# Design review: a minibinder against an O-methyltransferase

The target was an O-methyltransferase, possibly a single domain of the enzyme. The binding site was the edge of a β-sheet and the helices on either side of it.

Target sequence: MEHSFSDVDAYFSEKLVGSDPLFDKLLQNNAKHGLPPHDVSPSQGKFLYLLAKIKGAKRILEIGTLGGYSTLWFAKALEPGGEIISLEFDPKHAAVAKENLMMANVSEQVTILIGAAAENLDRLAASETVPFDLIFIDADKENNSVYLEYALKLAKPGTIIIGDNVVRDGAVLDANSSDGRVIGVRSFIDDLAAHPELSSTAIETVGVKGYDGFTISIVEF

Starting minibinder, 64 residues: MTQEELEAKALAKFDELKKKGLQTDDGVVELAFDIKDDDGEERLVIIEVDFDTGDVDIEISPLN

In silico complex, binder last:
Amino acid sequence: MEHSFSDVDAYFSEKLVGSDPLFDKLLQNNAKHGLPPHDVSPSQGKFLYLLAKIKGAKRILEIGTLGGYSTLWFAKALEPGGEIISLEFDPKHAAVAKENLMMANVSEQVTILIGAAAENLDRLAASETVPFDLIFIDADKENNSVYLEYALKLAKPGTIIIGDNVVRDGAVLDANSSDGRVIGVRSFIDDLAAHPELSSTAIETVGVKGYDGFTISIVEF
Amino acid sequence: MTQEELEAKALAKFDELKKKGLQTDDGVVELAFDIKDDDGEERLVIIEVDFDTGDVDIEISPLN
């Protein structure tokens, strides 16, 4: 191939995403505080934004906040009066994410539930009163099946469910893996395939973040 | 706006958020959100509520 996947991704990002000082400042602040650079790419962030806009999303659940990069994309896409519930294990990550969102003037739309995601998801599901329009699963892959089970309780017909990082450099094919993240992703894919209410597919991605991919599902019923 | 008035606003917002999707009765819940003071300035709130003991820990800090 004459040009790399990263070169093509950078070309599209420059032309279609452009630069925004608020996103640059967010990533710089994350690095300053020692947060790992596991954010989605700019093109992937814009894609999440476009999905939320297409859906007309008013309520978004995000499992895995980190420093708020994807959170900021979702916040910019929300319908008026909309909100994001974002789950983050590490209170230091949550504080950095809120700082970033405040600097971008979107923090009022975002509440971060701090601690173990399964515990906070259990609390949300017990409410039974507020389904989400879009659910983004982007945290510890070992627990993806647990997160999917809660996502289904928190969904309604038409809810979009997205599972990130499902390719694992191709390791997702290894049925004998001892890597808990690969095992968790494989279980998640099996659950998507077996669940009668979901219509799902996976898209492989290449670019500045290397070889990976995500699933997208819609709740049919 | 006094510290006590800010804390009352933080608790009111926590109660609002709790009604939207938090189960009560046991355990420790920790949230990060923001409130606006009477001058319209945003303040970061980190609140921790221990429903087993009734203990509440509220941190309110200025932005920027």

In the starting model, the binder's first strand paired through its backbone with target I112 and I114. Target K98, M102, S107 and E108 lay on one flank, and E83 and R123 on the other. All structures and effects described here came from computation, not from experiment. A script chose each candidate's substitutions and applied them to the incumbent, the best design so far. Substitutions always refer to the binder.

## The first strand and its neighbours

Candidate 1 carried D34H. The aspartate, on the first strand, had formed a salt bridge with target K98, hydrogen-bonded to S107 and rested against M102 and S107. Predicted affinity was flagged as down. The variant could not be placed reliably on the target, but losing the negative charge beside K98 was a plausible cause.

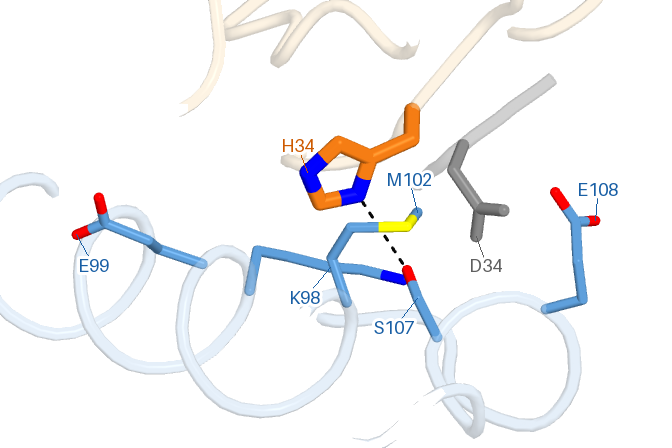
D34H is shown with target K98, M102 and S107, with the old side chain gray, the new one orange and target residues blue. Here and below, any dashes link polar atoms that lie close in one sampled model; a bond that most other predictions lack is treated as absent in the text.

Candidate 2 replaced the same partner of target K98 and S107 through D34T. With this substitution, the modelled association seemed to deteriorate sharply, and no dependable binding geometry emerged. Threonine suits strands and can hydrogen-bond, but like histidine it lacks the carboxylate that probably mattered here.

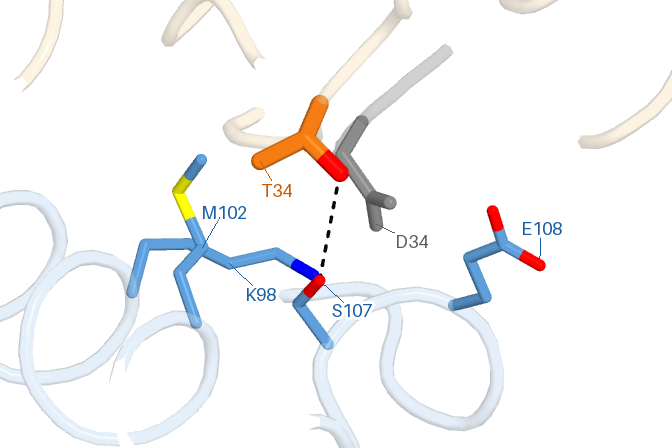
D34T is shown with target K98, M102, S107 and E108.

Candidate 3 combined E30F, L31W and D34Q on the first strand. Binder E30 had lain against target I114 and paired with its backbone, L31 had contacted target L113, and D34 had bridged to target K98. Against the incumbent, it lost heavily on predicted affinity. Its contacts were unresolved, and either the missing carboxylate or the bulky rings could have been responsible.

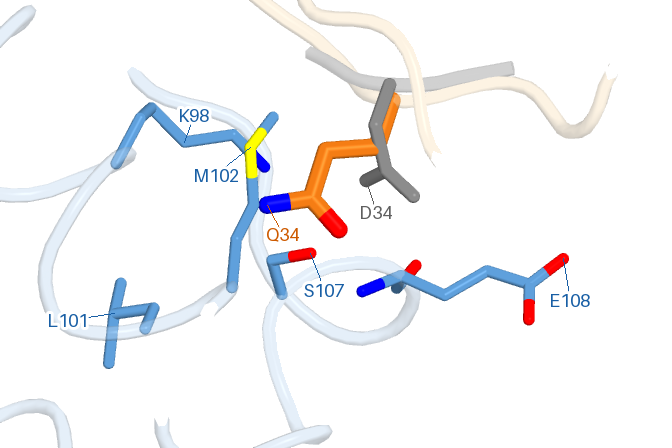
D34Q is overlaid on the earlier design's pose near target K98, M102 and S107.

Candidate 4 made L22A, E30R and R43K. Loop residue L22 had leaned on target L113, E30 had met target I114, and second-strand R43 had grazed target M102. The affinity prediction was far down, with no trustworthy pose. Shortening L22 may have uncovered a hydrophobic patch, although its effect was not isolated.

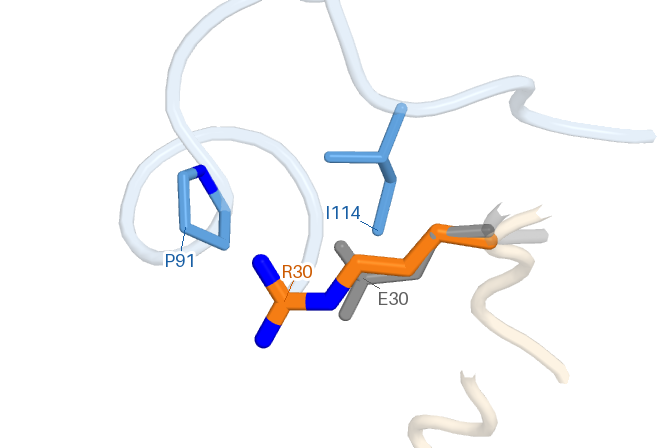
E30R is shown with target P91 and I114.

Candidate 5 carried R43L alone, where arginine had only brushed target M102. The computed association seemed to hold, and the starting design remained the incumbent. Leucine made equally little contact, suggesting a peripheral position. Binder D34 gained packing against target K98, and binder L63 against target E99, without evident benefit.

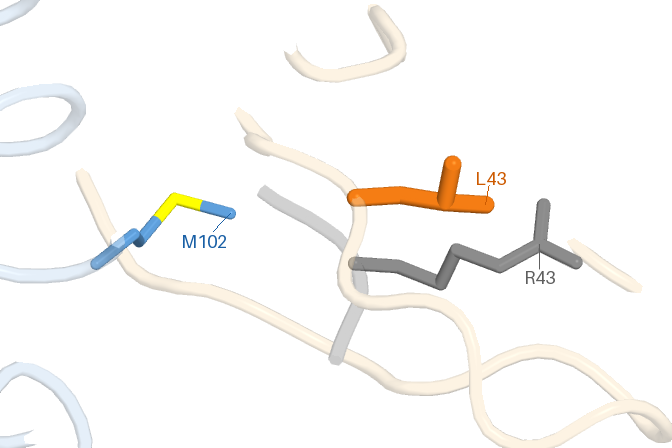
R43L is shown with target M102.

## The helix, loop and strands

Candidate 6 introduced G27Q, E30V and N64S. Loop residue G27 had skimmed target R123, E30 had paired with target I114, and terminal N64 had no stable partner. It lost to the incumbent on predicted affinity, and its placement was uncertain. Glycine permits turns that other residues resist, so loop strain was one possibility.

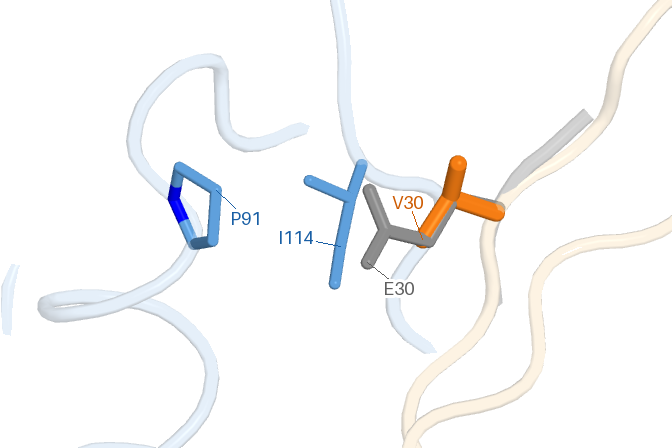
E30V is shown with target P91 and I114.

Candidate 7 made K20Q, G21N and L31K. Helix residue K20 had formed a salt bridge with target E83, G21 had lightly touched target R123, L124 and S127, and L31 had covered target L113. Predicted affinity was flagged as sharply down. No reliable complex was obtained, but removing a charge pair and putting lysine against a hydrophobic residue could both have been costly.

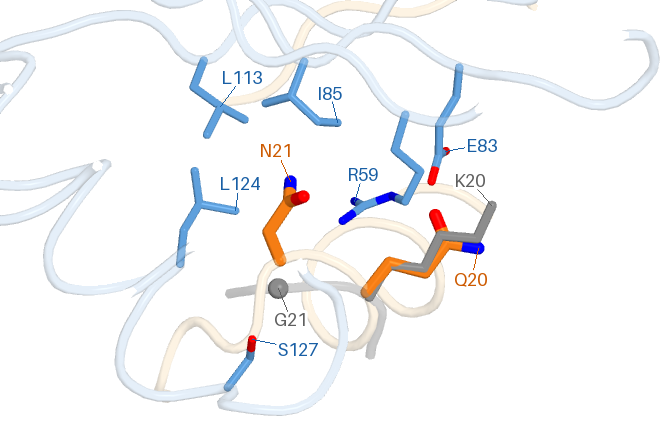
K20Q and G21N are overlaid on the earlier design's pose near target E83, L124 and S127.

Candidate 8 carried L44R, at a second-strand leucine that had nestled against target K98 and M102. With L44R, the modelled association seemed to deteriorate greatly. The arginine's contacts could not be established; it probably replaced useful nonpolar packing with a positive charge too near K98.

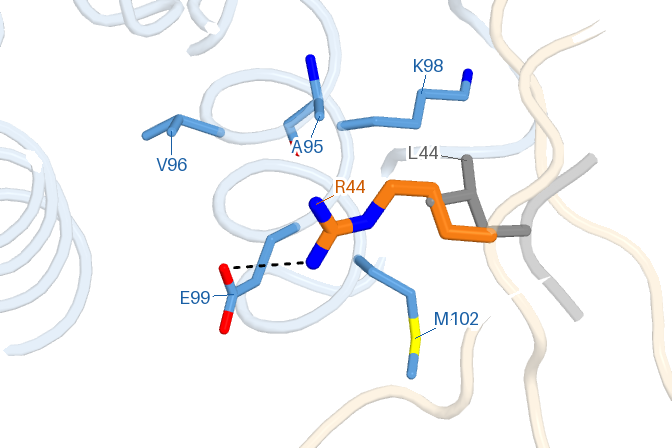
L44R is shown with target K98, E99 and M102.

Candidate 9 combined E30R, L31F and E42D. Binder E30 and L31 had contacted target I114 and L113, while second-strand E42 had sat near the like charge of target E108. Against the incumbent, it lost on predicted affinity. Without a credible pose the cause stayed open, though aspartate would have kept a negative charge in that area.

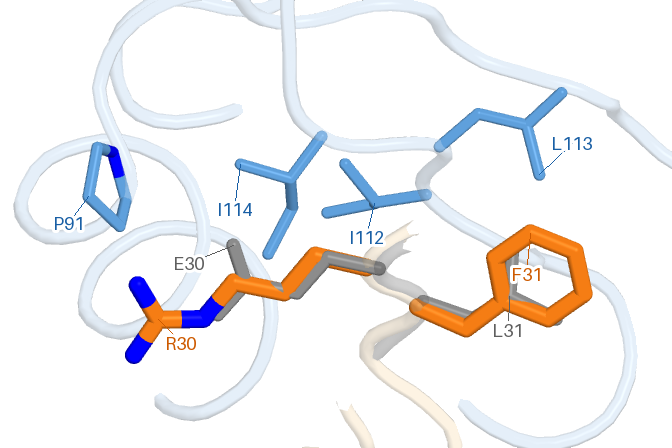
E30R and L31F are shown with target P91, L113 and I114.

## The flank around target E83 and R123

Candidate 10 made K20R, at the helix lysine paired with target E83. Predicted affinity was up, and this became the incumbent. Arginine kept the salt bridge and added a backbone hydrogen bond with target T129, while binder D34 lost its packing against target M102. Arginine's longer reach and additional hydrogen-bond donors probably suited this polar spot.

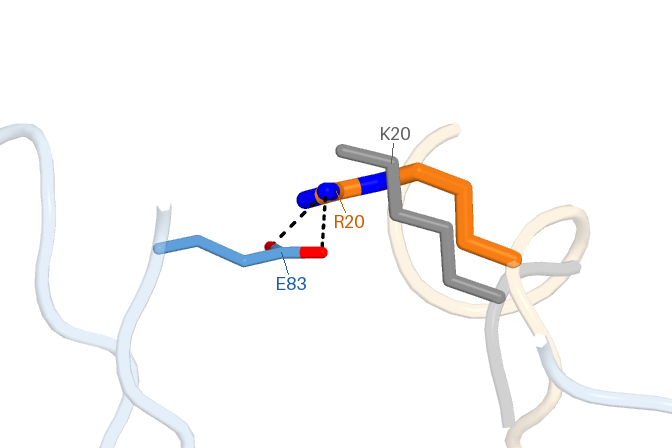
K20R is shown with target E83.

Candidate 11 introduced Q23R, V29L and F33Y. Loop residue Q23 had grazed target R123; on the first strand, V29 had rested against R123 and F33 had brushed target K98. The computed association seemed to improve, and all three were carried forward.

Binder R23 formed a salt bridge with target D122, lay along target R123 and made backbone hydrogen bonds with it, despite their like charges. L29 kept the contact with R123, and Y33 stayed marginal. Binder D26 gained a backbone hydrogen bond with R123, while R20 lost its bond to target T129. The R23 network was the likeliest explanation, but no candidate isolated it.

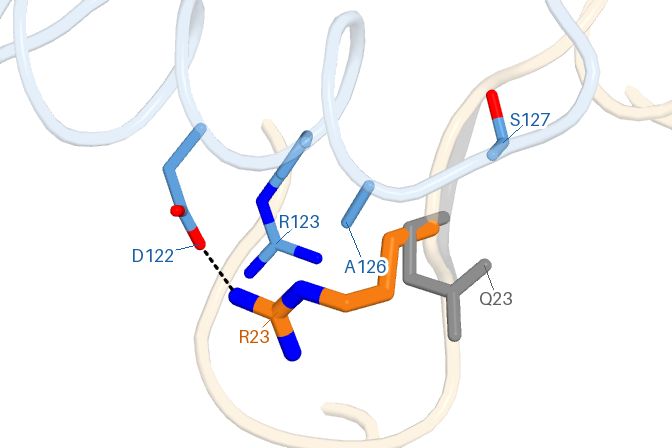
Q23R is shown with target D122, R123, A126 and S127.

Candidate 12 made R20V, R23D and L29Q. The arginines had bridged to target E83 and D122, and the leucine had met target R123. Against the incumbent, it lost by a wide margin on predicted affinity and had no well-defined pose. Removing both salt bridges, and placing an acid near D122, plausibly contributed.

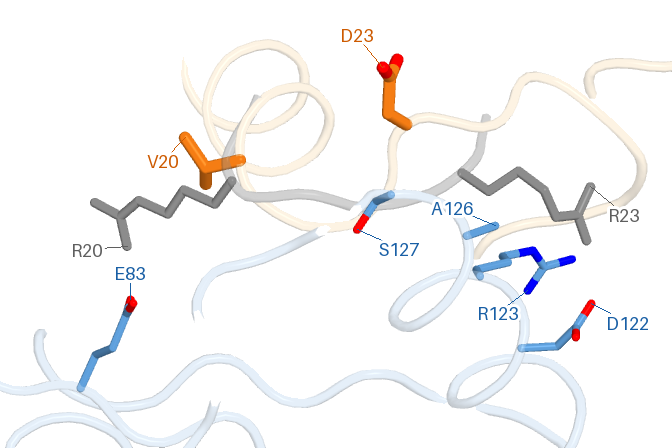
R23D and R20V are shown with target E83, D122 and R123.

## The sheet edge and the second strand

Candidate 13 combined A32V, D34T and F51R. Binder A32 had paired with the backbone of target I112, D34 had engaged target K98 and S107, and loop residue F51 had scarcely reached target R123. The affinity prediction fell steeply. New contacts were indeterminate, but D34T alone had earlier produced a large predicted loss and may have sufficed again.

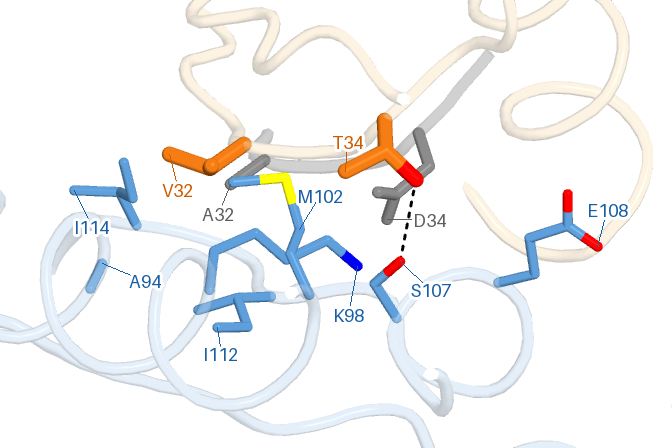
D34T and A32V are shown with target K98, S107 and I112.

Candidate 14 carried L17Q, G27D and E30L. Helix residue L17 and loop residue G27 had lightly touched target T111 and R123 respectively, and E30 had paired with target I114. The modelled association seemed to deteriorate severely, leaving no reliable contacts to explain why. Replacing the loop glycine was again a suspect, as was the polar residue at 17.

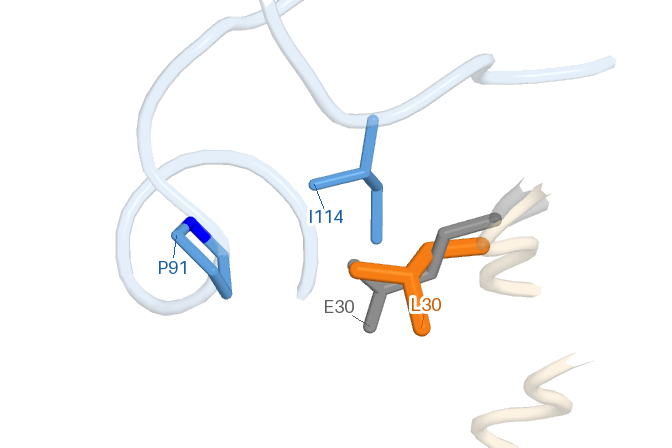
E30L is shown with target P91 and I114.

Candidate 15 made L17I, E30M and E42L. Binder L17 had skimmed target T111, E30 had lain against target I114, and E42 had faced the like charge of target E108. Against the incumbent, it won on predicted affinity, and all three substitutions were kept.

I17 now pressed against target T111. M30 retained the backbone pairing and spanned target P91 and I114, while L42 met target M102. Binder L63 gained a contact with target M103, although D34 came near the like charge of target E108. Added nonpolar packing and relief of repulsion at 42 probably helped, in unknown shares.

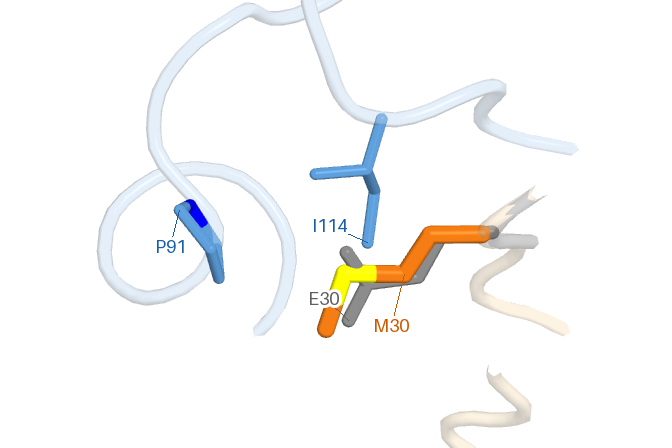
E30M is shown with target P91 and I114.

Candidate 16 introduced Q3R, I17L and A32V. Helix residue Q3 had no lasting target contact, I17 had pressed against target T111, and A32 had paired with target I112. Predicted affinity was flagged as far down, and the binding geometry was unresolved. Both candidates containing A32V fared poorly, hinting that a branched side chain crowded the strand pairing, but neither tested it alone.

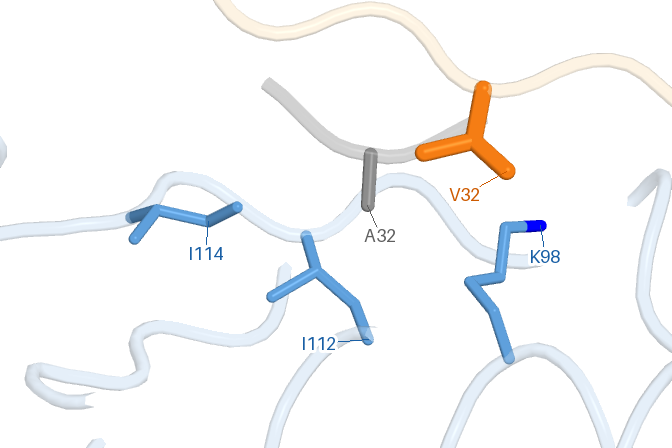
A32V is overlaid on the earlier design's pose near target K98, I112 and I114.

Candidate 17 carried E41R, at a second-strand glutamate with no persistent target contact. With E41R, the computed association seemed to improve, and it was adopted. The arginine had no stable partner either. Binder L22 gained packing against target R123, and A32 against target K98. Binder D34 was no longer close to target E108, while L44 and L63 lost their packing against target M102. These contacts did not clearly explain the gain; reducing the acidic binder's net negative charge may have helped indirectly.

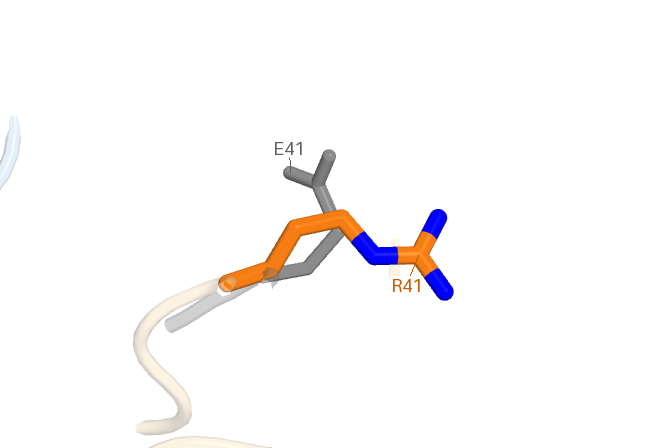
E41R is shown with no target residue close enough to be drawn.

## The whole interface

Candidate 17 was the best overall, with predicted binding far better than the start. It carried L17I, K20R, Q23R, V29L, E30M, F33Y, E41R and E42L. In its model, binder R20 again hydrogen-bonded with target T129, and L42 lay against target E108.

Final sequence: MTQEELEAKALAKFDEIKKRGLRTDDGVLMLAYDIKDDDGRLRLVIIEVDFDTGDVDIEISPLN

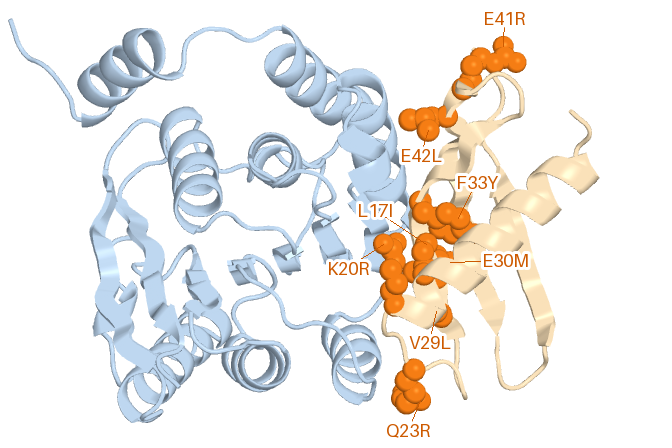
The final complex is shown with the target pale blue, the binder pale orange and side chains that differ from the start as orange spheres.

The predictions favored a binder strand paired with target I114 and I112 through positions 30 and 32, surrounded by nonpolar contacts from binder I17, L22, L29, M30, L31 and L44, with a small alanine at 32. Methionine was the only replacement at 30 found in an improved candidate, though every replacement there came with other substitutions.

Around this core, they favored complementary charges: binder R20 with target E83, R23 with D122, and D34 with K98. The bridge from binder K36 to target E108 persisted but was never tested. Arginine at 41 was favored on its own, and leucine at 42 as part of a group.

The clearest changes to avoid, in these predictions, were removing the carboxylate at 34 and putting arginine at 44. Combined substitutions gave weaker warnings against replacing G27 or L31, enlarging A32, or removing the positive charges at 20 and 23.